A binder for this site on a type II toxin-antitoxin system RelE/ParE family toxin, from Brevundimonas, faces a largely helical surface on which nonpolar side chains lie among charged ones. The chemical problem is to cover the former without stranding the latter away from water. All structures and binding effects described here are computed, and none has been measured.

Target sequence: MNIEFAQRALQDMRAQTDFIAGDKPGAALMVASRIESSIRNLSEFPNLGRAGSRAGTRELRVPKTPFIVVYRIAKSKVVILRIRHAAQNWR

Starting nanobody (VHH): QVKLEESGGGSVQTGGSLRLTCAASGRTFDDYAMGWFRQAPGKEREFVSGIFYSNGRVGYADSVKGRFTISRDNAKNTVDLQMNSLKPEDTAIYYCAAILLDIRSSSRRFEIYWGQGTQVTVSS

Numbering runs sequentially along each chain, not by an antibody scheme. Mutations are always in the binder, and the residues they contact are the target's. Each variant is compared with the baseline, the best design so far, which is initially the starting nanobody.

## Variant 1

The mutations are R to K at position 57, L to F at position 101 and I to L at position 112. In CDR2, R57 hydrogen-bonds to the target's G22 backbone; in CDR3, L101 lies against L10, M13 and R14, and I112 against S33 and E36. The combination is predicted to impair binding. The replacements keep their neighbours, but the hydrogen bond disappears and binder F110 loses I35 and I39, suggesting disturbed packing.

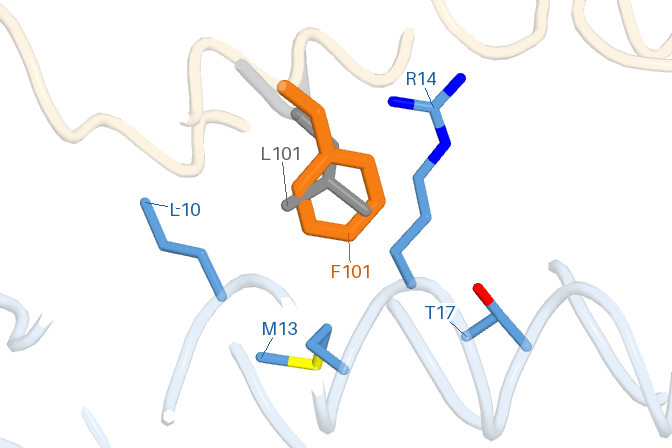
L to F at position 101 beside target L10, M13, R14 and T17, with the old side chain gray, the new orange and the target blue. In every panel, a dashed line is a polar contact in that particular model; the text follows the consensus of the predictions, so the two can differ.

## Variant 2

This variant combines L to R at position 101, R to N at position 109 and I to V at position 112. L101 and I112 pack as above, while R109 grazes L10. Binding is predicted to be severely impaired, and no reliable pose emerges. Placing a charge against target L10 and M13 is one plausible cause.

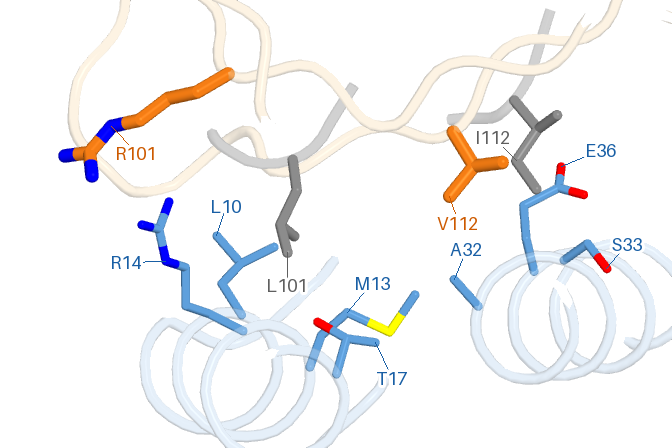
L to R at position 101 and I to V at position 112, with target L10, M13, R14, S33 and E36.

## Variant 3

L to F at position 101 returns, with I to K at position 103 and F to Y at position 110. All three originals are nonpolar: L101 and I103 touch L10, and F110 nestles among F5, M13, I35, E36 and I39. The set is predicted to impair binding greatly, leaving the pose uncertain. An amine or hydroxyl may be costly to bury here.

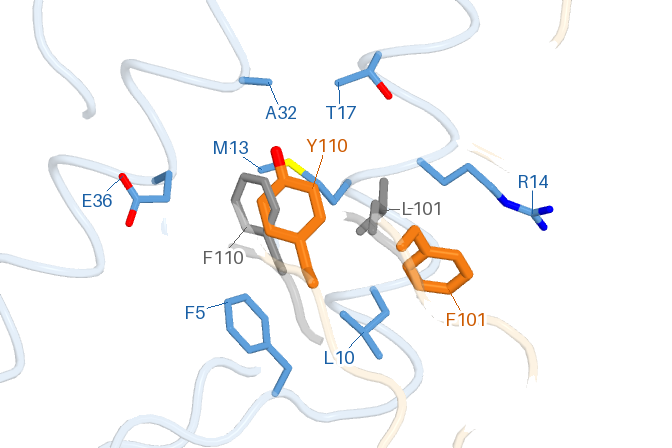
F to Y at position 110 and L to F at position 101, near target F5, L10 and M13.

## Variant 4

F to Q at position 110 alone replaces the ring in that mostly hydrophobic pocket. It is predicted to impair binding severely. No dependable complex is modelled, probably because a polar amide cannot substitute for the ring's nonpolar surface.

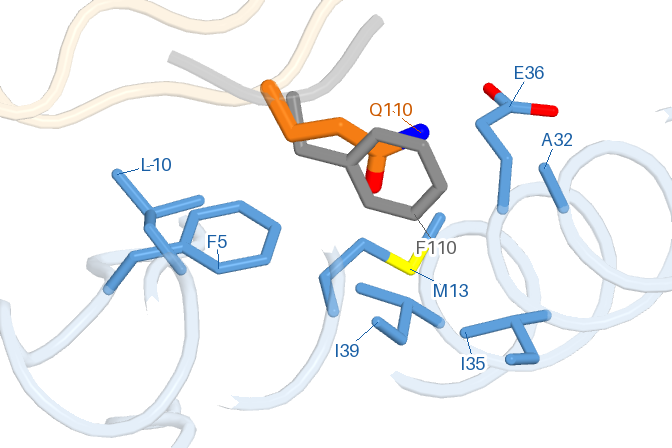
F to Q at position 110 among target F5, M13, I35 and I39.

## Variant 5

L to I at position 100 alters a CDR3 residue with no stable target contact. The mutation is predicted to improve binding and enters the baseline. I100 makes no stable contact either, but binder F110 gains A32 and R57 now bonds to the A21 backbone, while Y32 and F52 shed some contacts. The branched side chain may reshape the loop.

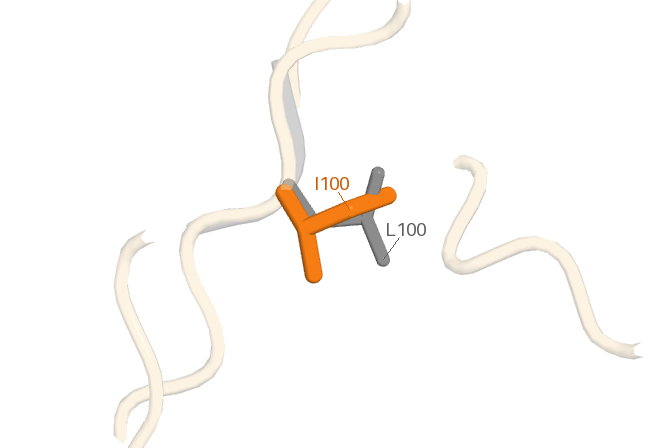
L to I at position 100, with no target residue close enough to draw.

## Variant 6

R to K at position 57 accompanies V to I at position 58 and I to L at position 103. R57 bonds to A21, V58 brushes P25, and I103 touches L10 while its backbone bonds to Q7. Binding is predicted to be essentially unchanged, so the baseline stands. L103 additionally reaches Q11 and R14, perhaps offsetting the hydrogen bond that K57 loses.

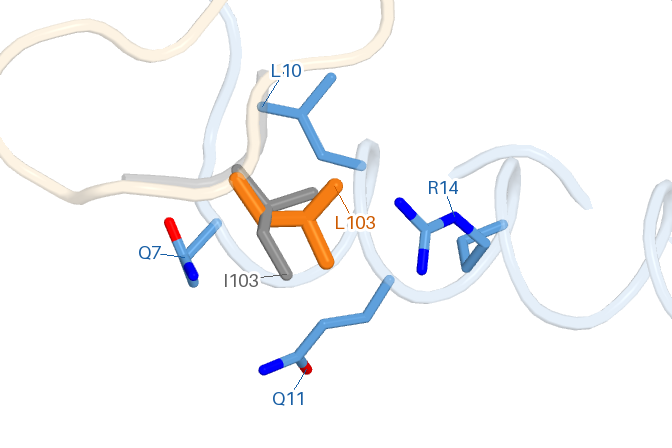
I to L at position 103 beside target Q7, L10, Q11 and R14.

## Variant 7

I to L at position 99 changes a CDR3 residue resting on L29. This is predicted to impair binding. L99 adds a contact with A32, but binder F110 loses its own and R57 loses its bond to A21, so the gain may come at their expense.

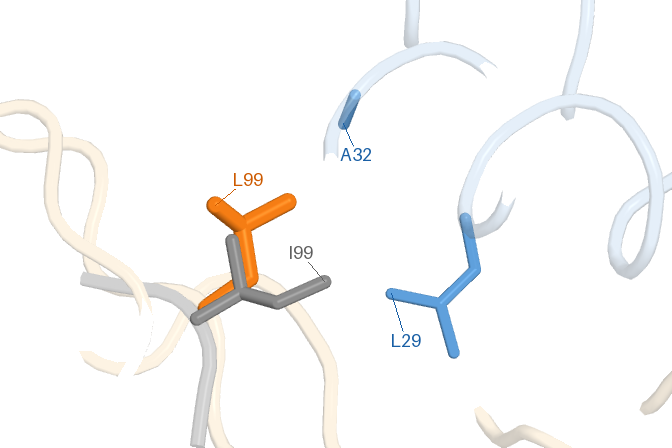
I to L at position 99 beside target L29 and A32.

## Variant 8

The mutations are Y to F at position 32, F to I at position 52 and R to G at position 108. Y32, in CDR1, hydrogen-bonds to T17 and D18; F52 covers A21, P25 and L29; R108 bonds to the F5 backbone and lies along Q7 and L10. Together they are predicted to impair binding. I52 keeps its partners, but F32 and G108 lose the hydrogen bonds and some packing, a likely cost.

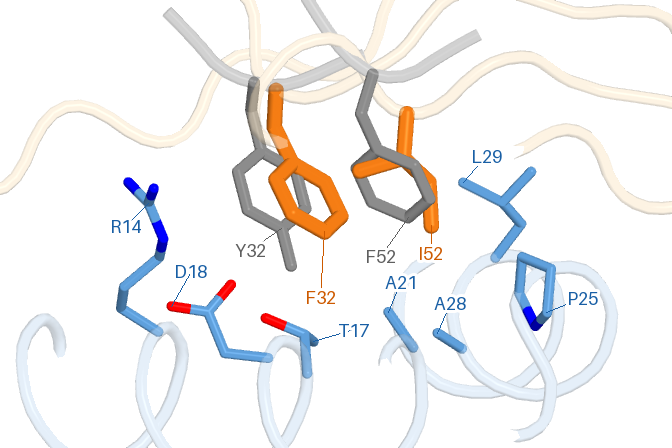
Y to F at position 32 and F to I at position 52, with target T17, D18, A21, P25 and L29.

## Variant 9

I to L at position 99 recurs with I to Y at position 103 and F to L at position 110, replacing residues on L29, on L10 and in the pocket, respectively. The result is predicted to impair binding sharply. Y103 loses the backbone bond to Q7, and L110 retains only F5 and M13, suggesting that leucine underfills the pocket.

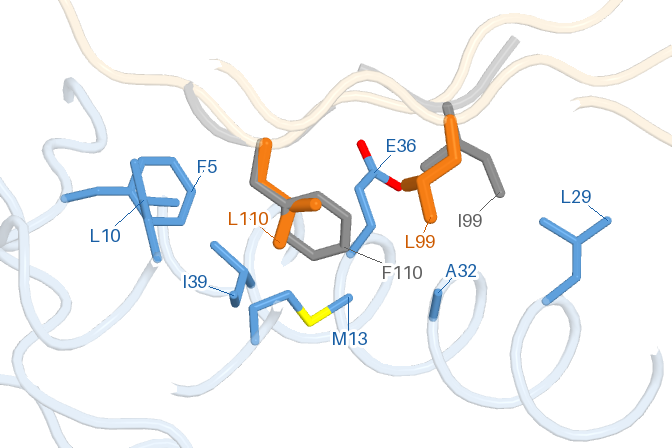
F to L at position 110 and I to L at position 99, with target F5, M13, L29 and A32.

## Variant 10

R to F at position 108 replaces the arginine that bonds to F5 and flanks Q7 and L10. Binding is predicted to be greatly impaired. F108 keeps the packing but not the bond, and binder I103 loses its bond to Q7. The rigid ring may distort CDR3.

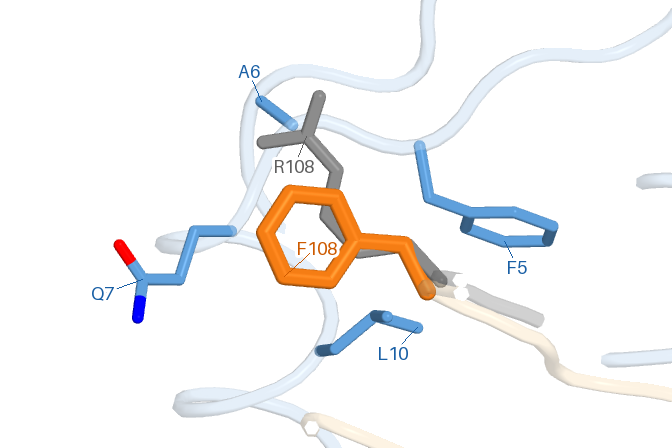
R to F at position 108 near target F5, Q7 and L10.

## Variant 11

F to D at position 110 exchanges the pocket-filling ring for a carboxylate. It is predicted to impair binding drastically, with no trustworthy pose. Burying a negative charge among nonpolar residues, next to target E36, is presumably expensive.

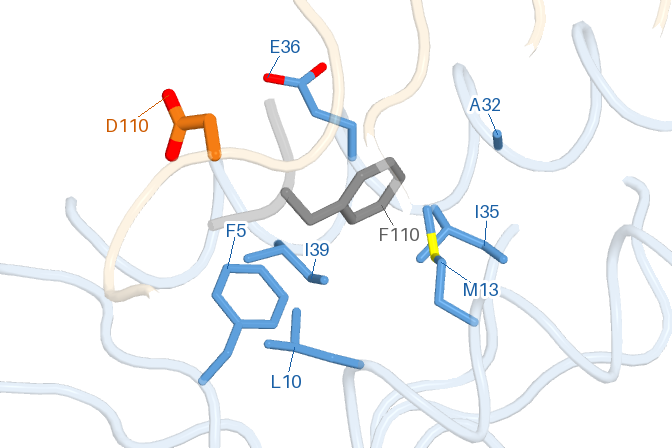
F to D at position 110 among target F5, M13, I35, E36 and I39.

## Variant 12

R to K at position 57 and I to L at position 103 now accompany E to K at position 111. R57 bonds to A21, I103 meets Q7 and L10, and E111 lies at the edge of E36. The trio is predicted to improve binding and is carried forward. K57 and L103 behave as in variant 6, and binder I112 gains a backbone bond to E36. K111 still only grazes E36, but may relieve repulsion between the acids; its contribution is not isolated.

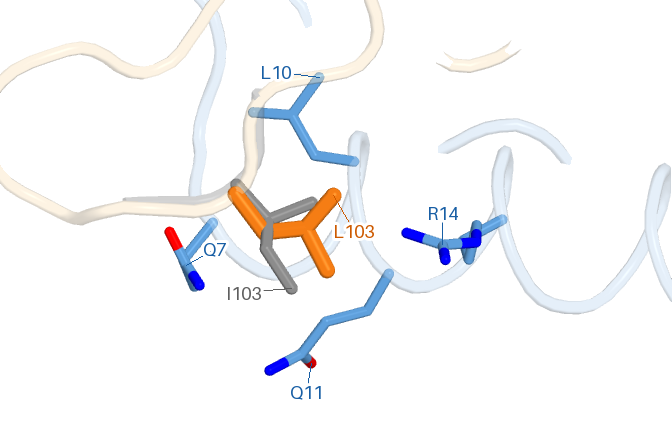
I to L at position 103 against target Q7, L10, Q11 and R14.

## Variant 13

The mutations are L to Y at position 103, S to H at position 105 and I to Y at position 112. L103 spans Q7, L10, Q11 and R14, S105 skims Q7, and I112 meets S33 and E36. This set is predicted to impair binding severely. H105 has no lasting contact, and Y112 trades the E36 bond for one to the L29 backbone. Both tyrosines pack extensively, so contacts alone explain little.

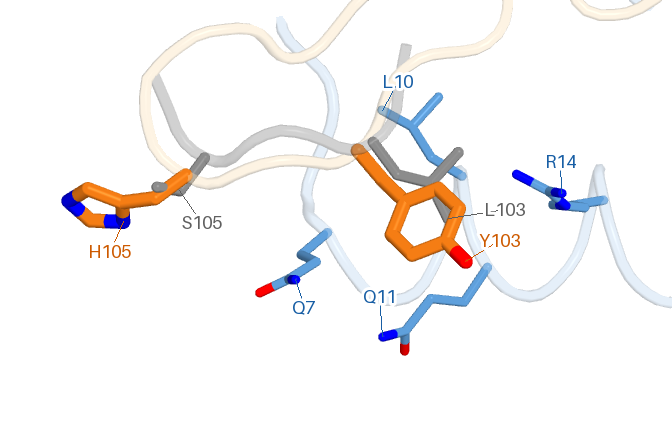
L to Y at position 103 and S to H at position 105, near target Q7, L10, Q11 and R14.

## Variant 14

Y to I at position 32 replaces the residue that touches R14 and hydrogen-bonds to T17 and D18. The change is predicted to impair binding. I32 makes no stable contact, suggesting, alongside variant 8, that this polar patch suits tyrosine's reach and hydroxyl.

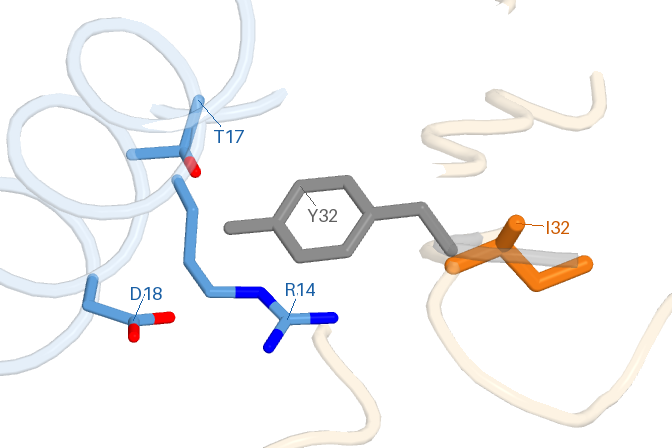
Y to I at position 32 near target R14, T17 and D18.

## Variant 15

G to A at position 50 adds a methyl group where CDR2 only brushes L29. Binding is predicted to be impaired. A50 packs against L29, but binder F37 loses S33 and I112 loses its E36 bond, as though the methyl nudges the target helix aside.

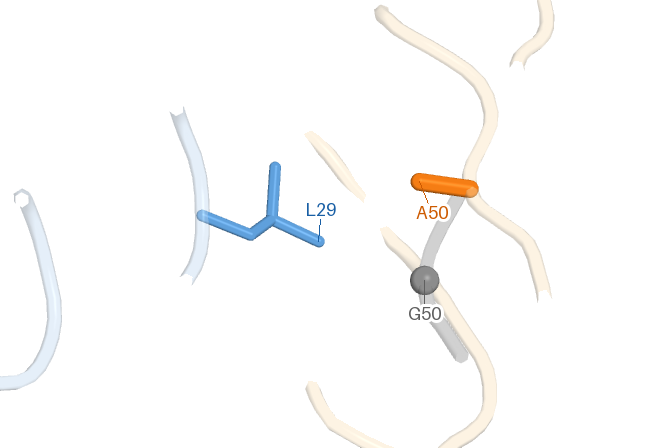
G to A at position 50 beside target L29.

## Variant 16

G to Y at position 50 puts a ring at the same spot near L29. This is predicted to impair binding greatly. Y50 reaches P25 and L29, yet the same contacts with S33 and E36 vanish. A penalty that grows with size suggests crowding.

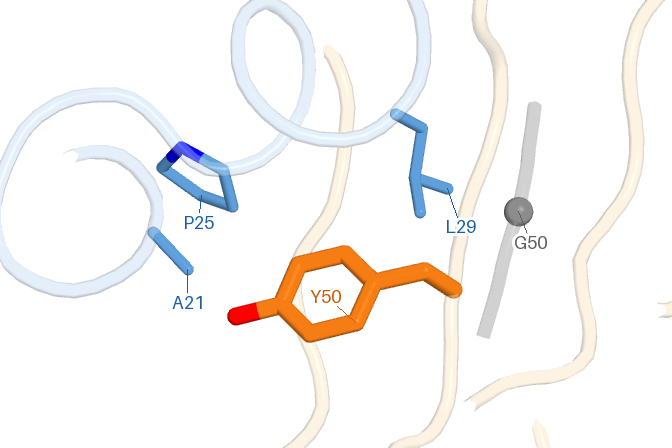
G to Y at position 50 with target A21, P25 and L29.

## Variant 17

R to F at position 108 returns on the current baseline, where R108 flanks Q7 and L10 without bonding to F5. It is again predicted to impair binding severely. F108 scarcely reaches F5, and contacts weaken elsewhere, pointing to a poorly accommodated ring beyond any lost arginine hydrogen bond.

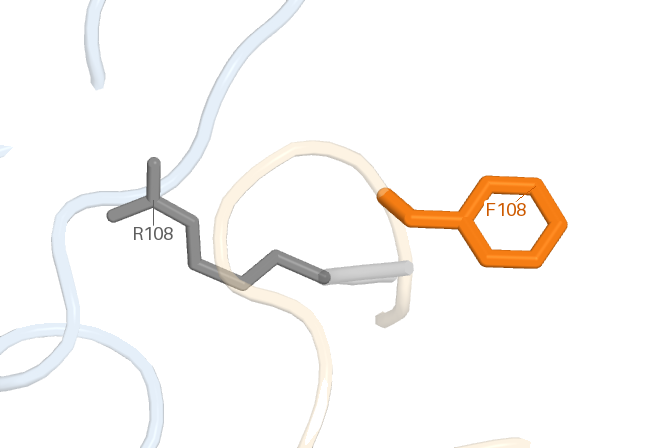
R to F at position 108, with the old binder laid onto the new pose and no target residue close enough to draw.

## Variant 18

L to V at position 101 shortens the side chain on L10, M13 and R14. The mutation is predicted to impair binding. V101 gains a backbone bond to R14 but loses M13, probably for lack of reach, and binder I112 loses its E36 bond.

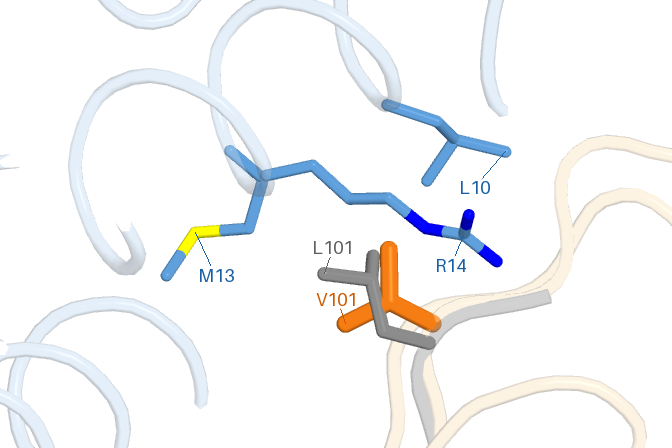
L to V at position 101 near target L10, M13 and R14.

## What the target asks of a binder

The best design overall is variant 12, predicted with a confident interface to bind far better than the start. It carries R to K at position 57, L to I at position 100, I to L at position 103 and E to K at position 111.

Final sequence: QVKLEESGGGSVQTGGSLRLTCAASGRTFDDYAMGWFRQAPGKEREFVSGIFYSNGKVGYADSVKGRFTISRDNAKNTVDLQMNSLKPEDTAIYYCAAIILDLRSSSRRFKIYWGQGTQVTVSS

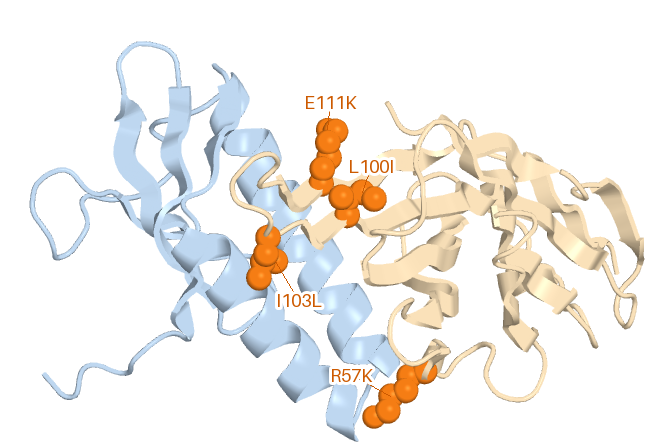
The final complex, with the target pale blue, the binder pale orange and side chains differing from the start as orange spheres.

The predictions favor an interface centred on CDR3, with phenylalanine at binder position 110 filling the pocket around target F5, M13, I35 and I39. Leucines at 101 and 103 cover the helix bearing target L10, arginine at 108 flanks it, and isoleucine at 112 meets target S33 and E36. Binder Y32 supplies hydrogen bonds to target T17 and D18, while binder F47 and F52 cover target L29. In the framework, binder E44 forms a salt bridge with target K64, though its importance is untested.

Isoleucine is preferred at 99 and 100, and possibly lysine at 111. The predictions disfavor polar or charged groups at 110, phenylalanine at 108, a shorter side chain at 101 and anything larger than glycine at 50. Added contacts appear to offer little when they disturb the packing already in place.